The target is a phytoene/squalene synthetase from Diptera, possibly just one domain of it: MRLKFWEEAVDKIFSSKDVPIPEHPIAIELKNTTKECSLSKMYFHRLVKARRRFGNVSFLTVKELEDYAEQTNSSVYYLLLEAAGVKNIHADHAVSHLGKAQGISNIIRSLPYQRRNAIIPIPQETLLKHGVSQERIYRDQEKDKGVENCVFEIATIAHQHLAKARSLRDKIPQDCLQILLPAVAIDRYLERLRRANFHPSAKSVQKRDALLPLVLKWNRMRSKF

The starting binder is a 122-residue nanobody: QVQLVESGGGSVQAGGSLRLSCAASGSTFSDYNMGWYRQAPGKQRELVAAIATRGTTIYADFVKGRFTISRDNAKNTVYLQMNSLKPEDTAVYYCKAELPATQVTGEKYDYWGQGTQVTVSS

Structure prediction before any mutation:
């Protein structure tokens, strides 16, 4: 129900014709923003569609997981680059990888909170590779070696995307480096996860990163991410 | 909407072969990941093989190269070629169509067929 409302609202907001838009505070603000910035309608449609899949995400392959992460996370960063007026292919590539790293990390972070009988968002090909069934995940996911190997595999993929994003640091305009600061938070999460032997339920992994605000400020002042 | 009809099940001696077919109705067949699942009496339904929209295949470990999944988008059909059948393969086999995570619909995200019995005698 709400997906169709926002799909239609986005189409009306971005219409070149002067058509009525819903009297919704968010829709009004988006319309006003389109008058000030050249924003792409496609990324908004991606974000709206992603909300419909909440709680019902299943992945057959790792590629499907990566595509979903880009659709749901990189699209935000593409919009931020557009709002900043940044037109740079290296910046686009960096935020593509950053969004994939973020989206995969979010999926790992969600694993301890999965309801019984819910679809487990680890790719089926990854589960099969490590001999893990959906039922075994529900019962002993934190102490199962197969589950550890599944989390390790997708965490490695997230780290590889993060590394690719960071490798482009010197090719990205200085005025958009702040958009990429979330890379610091992702890196710190993945390191805590690694130290916890890839158990996302570990207390050390779930706790807030108390030093993150200071680390972000430090990296911002150094123009790094 | 997607409707799935399996065929090709039956009885066979150990070591024999069967070819399962699953015909889908709907012009959007090519948008779905397709899979074969099986359920033996008293057991949980388990994935046998799946094929993604772009052709990537995955197989359960117990298949060990004996089964091959394929799809024909022009005929809206997915196949499971089952060779070197064992009594342990005896089960009801189900076809599943599942929308990839990047796609959305106002309807269901997955569809199941009614199943076809496969019986392998020793």
């Amino acid at each position: 129900m709400r997906l169709k409302f926002w799909e239609e609202a986005v189409d009306k907001i971005f219409s070149s014709k002067d058509v009525p838009i819903p009297e919704h505070p968010i829709a009004i603000e988006l319309k006003n923003t389109t008058k000030e910035c050249s924003l792409s309608k496609m990324y908004f449609h991606r974000l709206v569609k992603a909300r419909r899949r909440f709680g019902n995400v299943s992945f057959l392959t790792v590629k499907e997981l990566e595509d979903y992460a880009e659709q749901t996370n990189s699209s935000v960063y593409y919009l931020l680059l557009e709002a900043a007026g940044v037109k740079n292919i290296h910046a686009d590539h960096a935020v593509s990888h950053l969004g994939k790293a973020q989206g995969i990390s979010n999926i790992i972070r969600s694993l301890p909170y999965q309801r019984r009988n819910a679809i487990i968002p680890i790719p089926q090909e990854t589960l099969l590779k490590h001999g893990v069934s959906q039922e075994r995940i529900y019962r002993d996911q934190e102490k199962d070696k197969g589950v550890e190997n599944c989390v390790f595999e997708i965490a490695t993929i997230a780290h590889q995307h993060l590394a690719k994003a960071r490798s482009l640091r010197d090719k990205i305009p200085q005025d958009c480096l702040q958009i990429l600061l979330p890379a610091v938070a992702i890196d710190r999460y993945l390191e805590r996860l690694r130290r916890a032997n890839f158990h996302p339920s570990a207390k050390s992994v779930q706790k807030r990163d108390a030093l993150l605000p200071l680390v972000l400020k430090w990296n911002r002042m150094r123009s790094k991410f | 909407q997607v409707q799935l009809v399996e065929s090709g099940g039956g009885s066979v001696q150990a070591g024999g072969s069967l070819r399962l077919s699953c015909a889908a109705s709907g012009s959007t067949f090519s948008d779905y990941n397709m899979g074969w699942y099986r359920q033996a009496p008293g057991k949980q339904r388990e994935l046998v093989a799946a094929i993604a929209t772009r052709g990537t295949t995955i197989y359960a470990d117990f298949v060990k190269g004996r089964f091959t999944i394929s799809r024909d988008n022009a005929k809206n059909t997915v196949y499971l070629q089952m060779n070197s059948l064992k009594p342990e393969d005896t089960a009801v086999y189900y076809c599943k169509a599942e929308l990839p995570a990047t796609q959305v619909t106002g309807e269901k995200y997955d569809y199941w067929g009614q199943g076809t019995q496969v019986t392998v005698s020793s």

The site is mostly helical. The nanobody's CDR2 covers target Leu60 and Thr61 in a loop, along with Gln124, Glu125 and Leu128. CDR3 runs between the target's basic Lys49, Arg52 and Arg53 and a helix bearing Glu64, Asp67, Tyr68 and Gln71.

All structures and outcomes here are a model's predictions, and nothing has been measured. Numbering is sequential along each chain, not by an antibody scheme. Every mutation is in the nanobody, and each variant is compared with its parent, the best design so far.

The first variant combines Asn33 to Ile in CDR1 with Thr102 to Glu and Val104 to Trp in CDR3, and is predicted to impair binding severely. In the parent, Asn33 touches target Leu60 and hydrogen-bonds to Glu64, Thr102 lies against target Asp67 and Tyr68, and Val104 rests on the basic patch. The variant cannot be placed reliably. A lost hydrogen bond, charge repulsion or excess bulk could each be responsible.

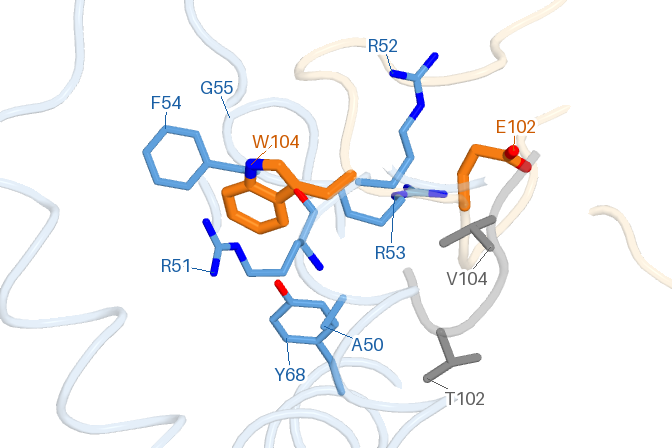
Val104 to Trp and Thr102 to Glu are laid onto the parent's pose near target Arg52, Arg53 and Tyr68, with old side chains gray, new ones orange and target residues blue. Each close-up shows one of several predicted models, with close polar atoms joined by dashes; some don't hold up in repeat predictions, and the text doesn't count them.

Pro100 to His, in CDR3, is predicted to improve binding. Histidine keeps the backbone hydrogen bond to target Arg53 and adds packing against Glu64, although binder Thr102 loses touch with target Tyr68. A polar ring plausibly suits that acidic neighbor. This variant becomes the parent.

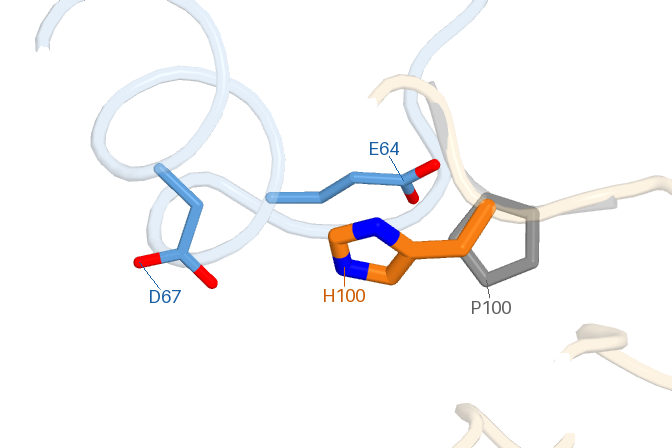
Pro100 to His is shown with target Glu64 and Asp67.

Changing Thr28 to Ile in CDR1 leaves predicted binding about the same. Neither residue makes a lasting contact with the target, and threonine stays.

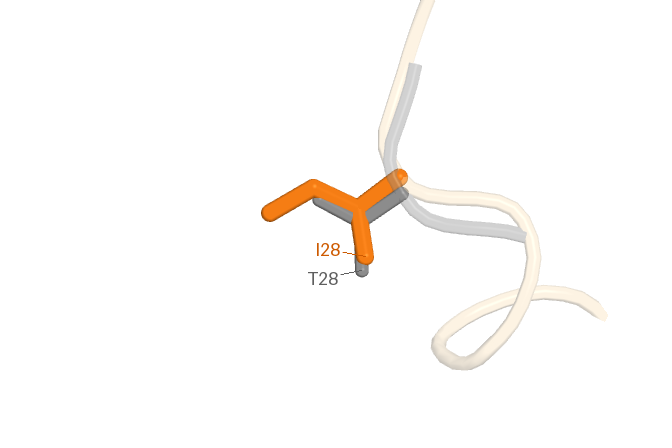
Thr28 to Ile has no target residue near enough to draw.

Ile51 to Leu, in CDR2, is expected to hurt badly. Isoleucine only grazes target Leu60, yet with leucine the model finds no convincing pose. So slight a contact does not explain the loss.

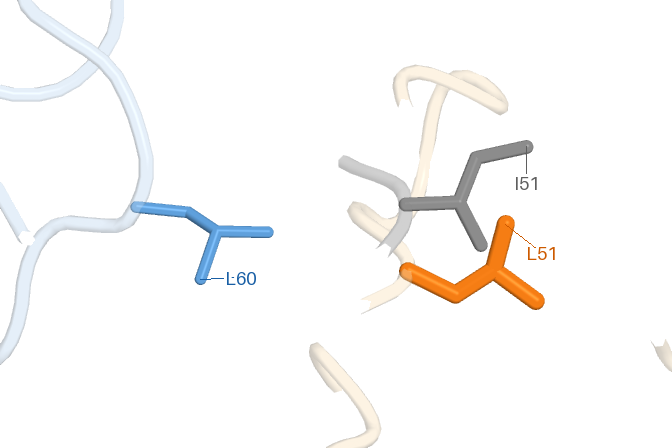
Ile51 to Leu appears beside target Leu60.

With Gly106 to Asp in CDR3, the nanobody is more likely to bind, by the model. Glycine hardly reaches target Arg52, whereas aspartate forms salt bridges with it and with Lys4. Binder Leu99 also picks up a backbone hydrogen bond to target Arg53. The gain probably comes from placing a carboxylate among positive charges, and Asp106 is carried forward.

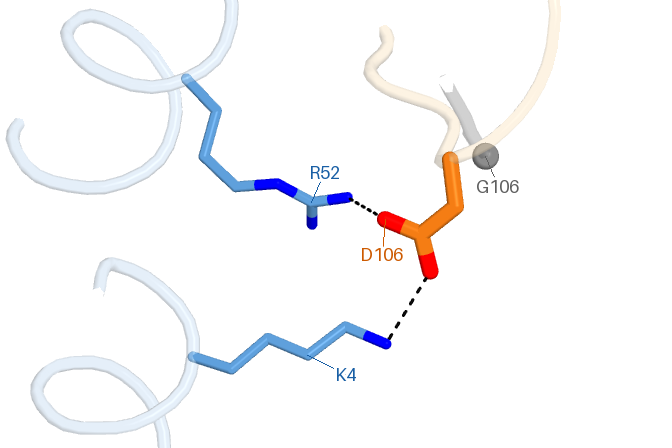
Gly106 to Asp is shown with target Lys4 and Arg52.

Lys108 to Gln, further along CDR3, is predicted to be harmless but no help. Neither side chain engages the target steadily, and the parent is unchanged.

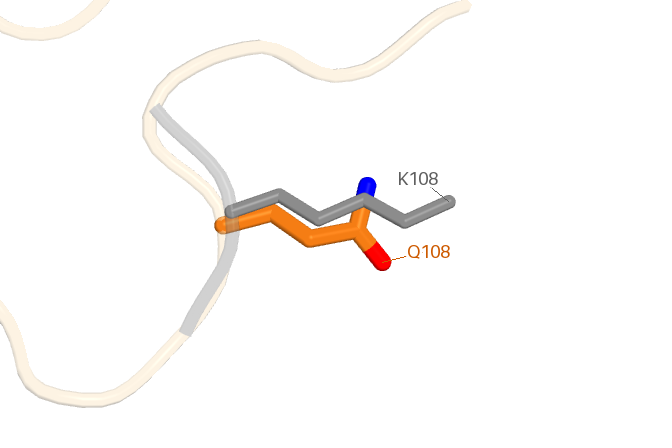
Lys108 to Gln is drawn with no target residue in range.

Thr102 to Arg is predicted to be very harmful. Threonine packs against target Asp67 and Gln71, with a backbone hydrogen bond to the latter. Arginine might seem a natural partner for the aspartate, but no dependable pose emerges, perhaps because a long side chain does not fit here.

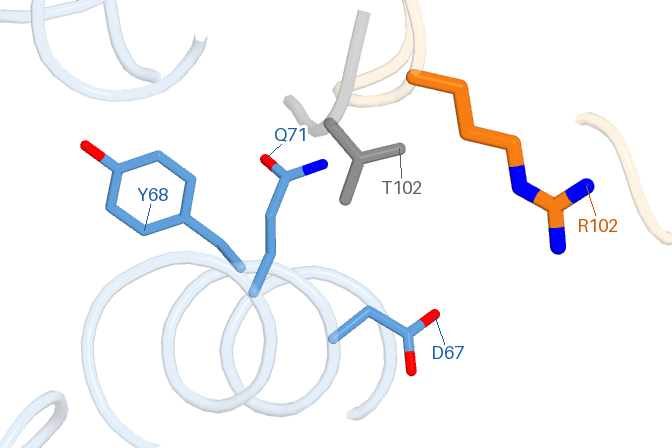
Thr102 to Arg is laid onto the parent's pose by target Asp67, Tyr68 and Gln71.

In CDR2, Thr56 to Asn makes binding far less likely, by the model. Threonine rests against target Thr61, while the variant has no settled placement. Asparagine lacks the methyl group and beta branch that may make this contact fit.

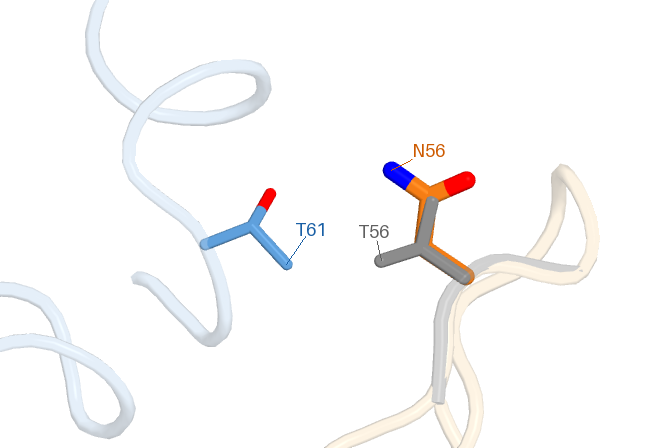
Thr56 to Asn is overlaid on the parent's pose beside target Thr61.

Val104 to Ile is expected to make little difference. Valine touches target Lys49, Arg52 and Arg53, and isoleucine keeps Lys49 and Arg52. The extra carbon appears to buy nothing and is not kept.

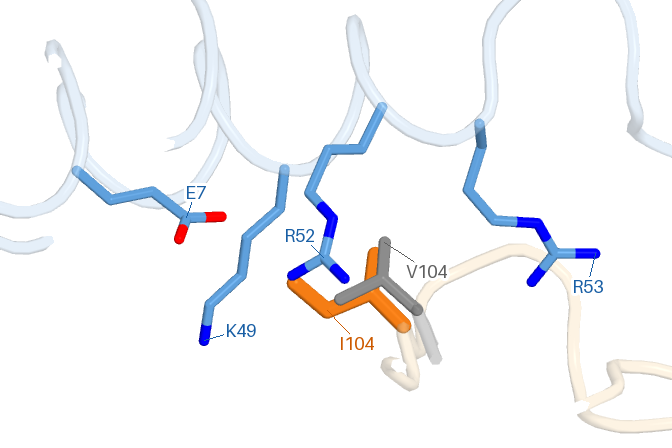
Val104 to Ile is shown among target Glu7, Lys49, Arg52 and Arg53.

Together, Glu98 to Gln, Val104 to Ala and Lys108 to Gln, all in CDR3, are predicted to improve binding. Gln98 preserves the hydrogen bond to target Ser58, Ala104 keeps target Lys49 and Arg52 while giving up Arg53, and Gln108 still has no steady partner. These contacts offer no clear reason for the gain, and no single mutation can be credited. All three pass into the new parent.

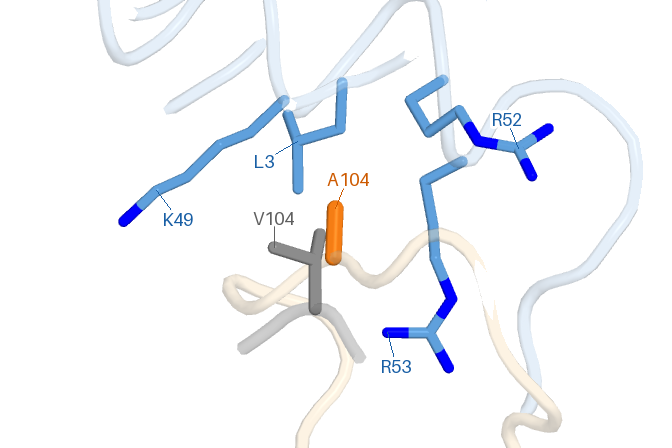
Val104 to Ala is shown with target Leu3, Lys49, Arg52 and Arg53.

The combination of Ile51 to Phe, Ile58 to Val and Asp106 to Gly is expected to hurt. Position 51 still just brushes target Leu60. In CDR2, Val58 holds target Leu60 and Glu125 but loses Gln124 and Leu128. Asp106, which in this parent forms salt bridges with target Arg2 and Arg52 and hydrogen-bonds to the Leu3 backbone, gives way to a glycine with only a backbone hydrogen bond to Arg52. Both the thinner packing and the missing charge could contribute.

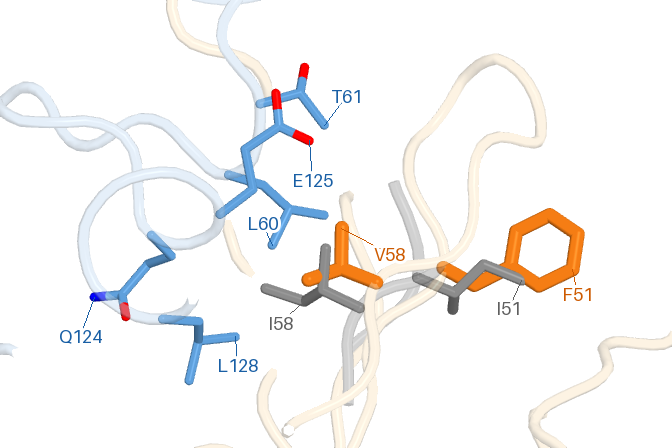
Ile58 to Val and Ile51 to Phe are shown with target Leu60, Thr61, Gln124, Glu125 and Leu128.

Leu99 to Asp, in CDR3, is predicted to impair binding greatly. Leucine's contact is a backbone hydrogen bond to target Arg53, and despite that nearby positive charge, the aspartate variant cannot be docked with confidence. The leucine side chain may help shape the loop.

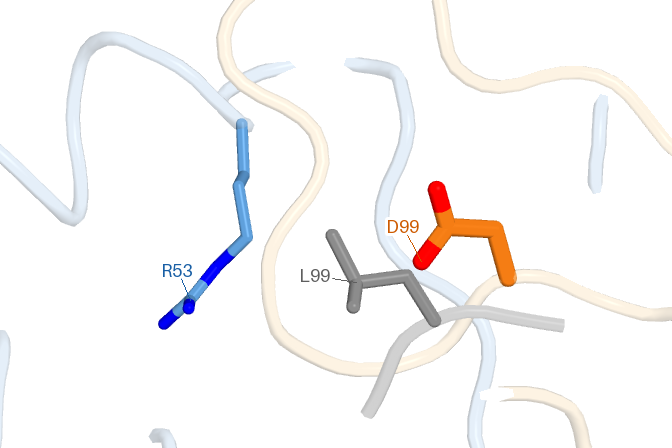
Leu99 to Asp appears beside target Arg53.

Mutating Ala101 to Trp in CDR3 leaves the nanobody much less likely to bind, by the model. Alanine nestles against target Phe59, Glu64 and Tyr68, with backbone hydrogen bonds to Arg53 and Glu64. The variant adopts a different pose, its tryptophan lying against target Ile89, Asp92, His93, Ser96 and His97. The original niche is probably too small for an indole.

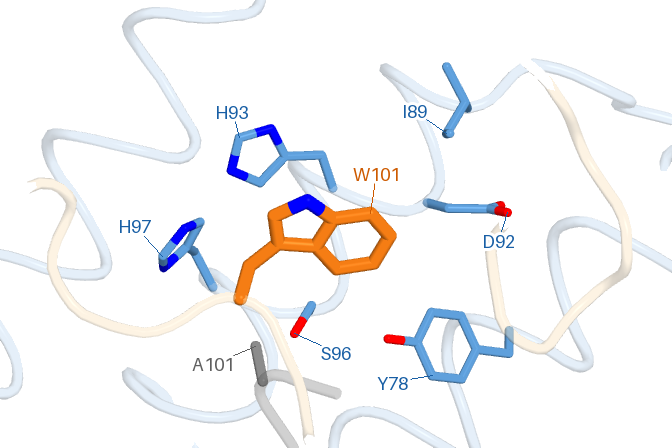
Ala101 to Trp is shown with the parent laid onto the variant's pose, near target Tyr78, Ile89, Asp92, His93, Ser96 and His97.

Leu99 to Val is expected to hurt a great deal. Valine loses the backbone hydrogen bond and only skims target Arg53 and Glu64. Elsewhere, binder Thr56 leaves target Thr61, while binder Asp106 gains packing against target Arg52. Taken with the aspartate result, this suggests that leucine's shape matters, beyond its being hydrophobic.

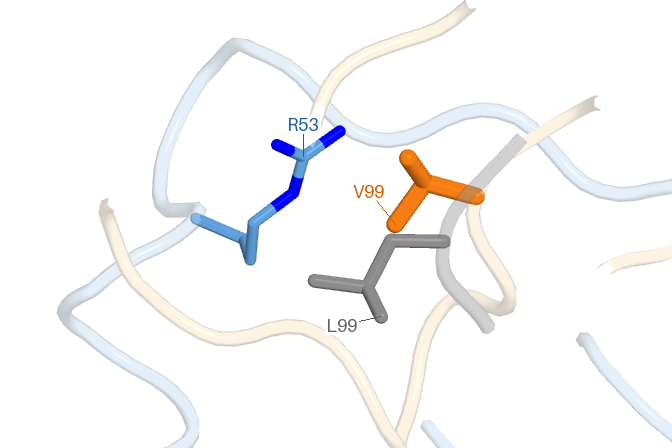
Leu99 to Val is drawn with target Arg53.

Ala50 to Ile, in CDR2, is predicted to be strongly harmful. Alanine's methyl group sits against target Leu60, and the variant yields no trustworthy pose. A larger side chain likely holds the two surfaces apart.

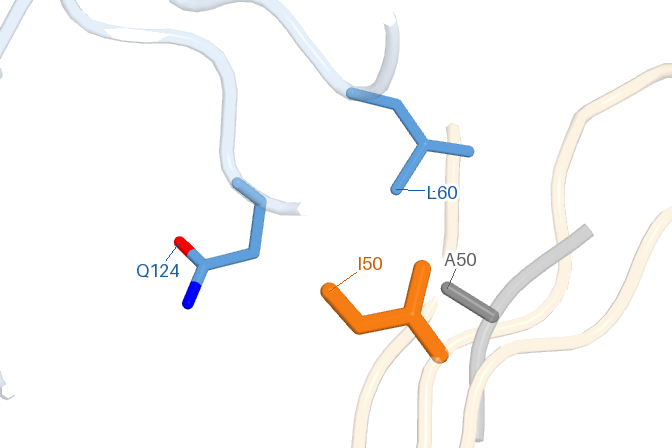
Ala50 to Ile is shown with target Leu60 and Gln124.

Nearby, Ala52 to Asn is predicted to impair binding sharply. Alanine lightly touches target Leu60 and Thr61, and with asparagine the placement becomes uncertain. There may be little room for a bigger, polar group beside that loop.

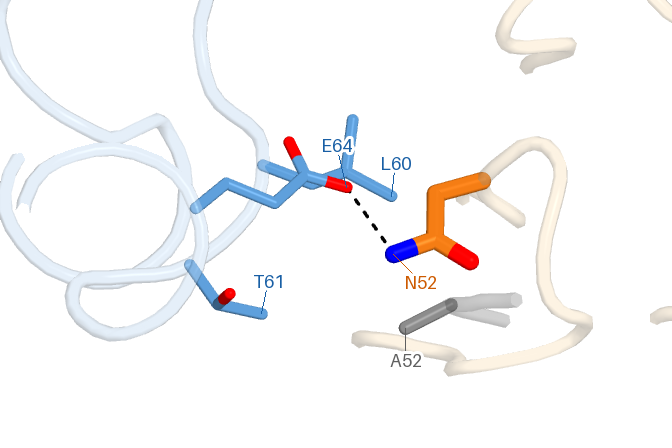
Ala52 to Asn is shown with target Leu60, Thr61 and Glu64.

A variant with Arg54 to Asp, His100 to Pro and Asp106 to Thr is less likely to bind, by the model. In CDR2, Asp54 removes a positive charge close to target Lys63 but scarcely contacts it. Pro100 loses the packing against target Glu64, and Thr106 forfeits the salt bridges, merely grazing target Arg52. Binder Thr102 shifts its packing from target Gln71 to Tyr68. Undoing two earlier gains probably outweighs any relief at position 54, whose own effect is unknown.

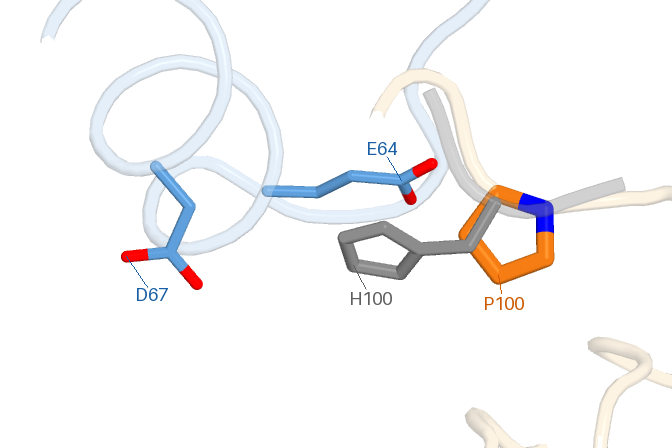
His100 to Pro is shown with target Glu64 and Asp67.

The best design carries Glu98 to Gln, Pro100 to His, Val104 to Ala, Gly106 to Asp and Lys108 to Gln. Its interface is confidently modelled, and it is predicted to be far more likely to bind than the start.

Its sequence is: QVQLVESGGGSVQAGGSLRLSCAASGSTFSDYNMGWYRQAPGKQRELVAAIATRGTTIYADFVKGRFTISRDNAKNTVYLQMNSLKPEDTAVYYCKAQLHATQATDEQYDYWGQGTQVTVSS

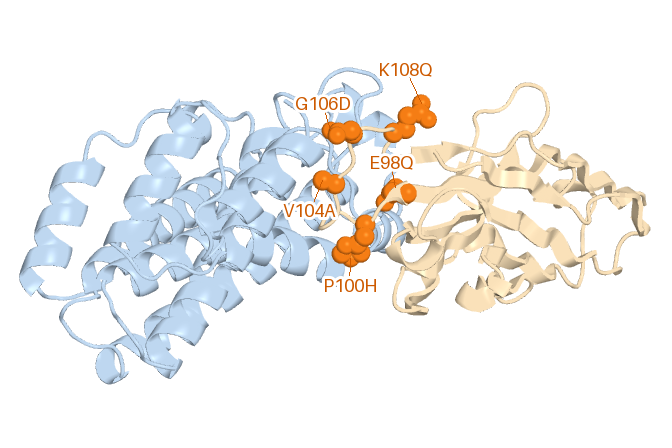
The whole final complex has the target in pale blue and the binder in pale orange, with side chains that differ from the start as orange spheres.

For this target, the predictions favor a close fit around its Leu60 and Thr61. The binder supplies that with small alanines at 50 and 52, threonine at 56, and an isoleucine at 58 that reaches target Gln124 and Leu128. In CDR3, they favor backbone hydrogen bonds to target Arg53, Glu64 and Gln71, with leucine at 99, a tiny residue at 101 and compact threonine at 102. The clearest predicted gains come from histidine at 100 against target Glu64, and aspartate at 106 facing target Arg52 and its basic neighbors.

Binder positions 28 and 108 tolerate the changes tried, and 104 accepts small or medium aliphatic residues. The model disfavors added bulk at 50, 52, 101 and 102. Even mild-looking swaps deserve caution, since Ile51 to Leu, Thr56 to Asn and Leu99 to Val each carry a large predicted cost.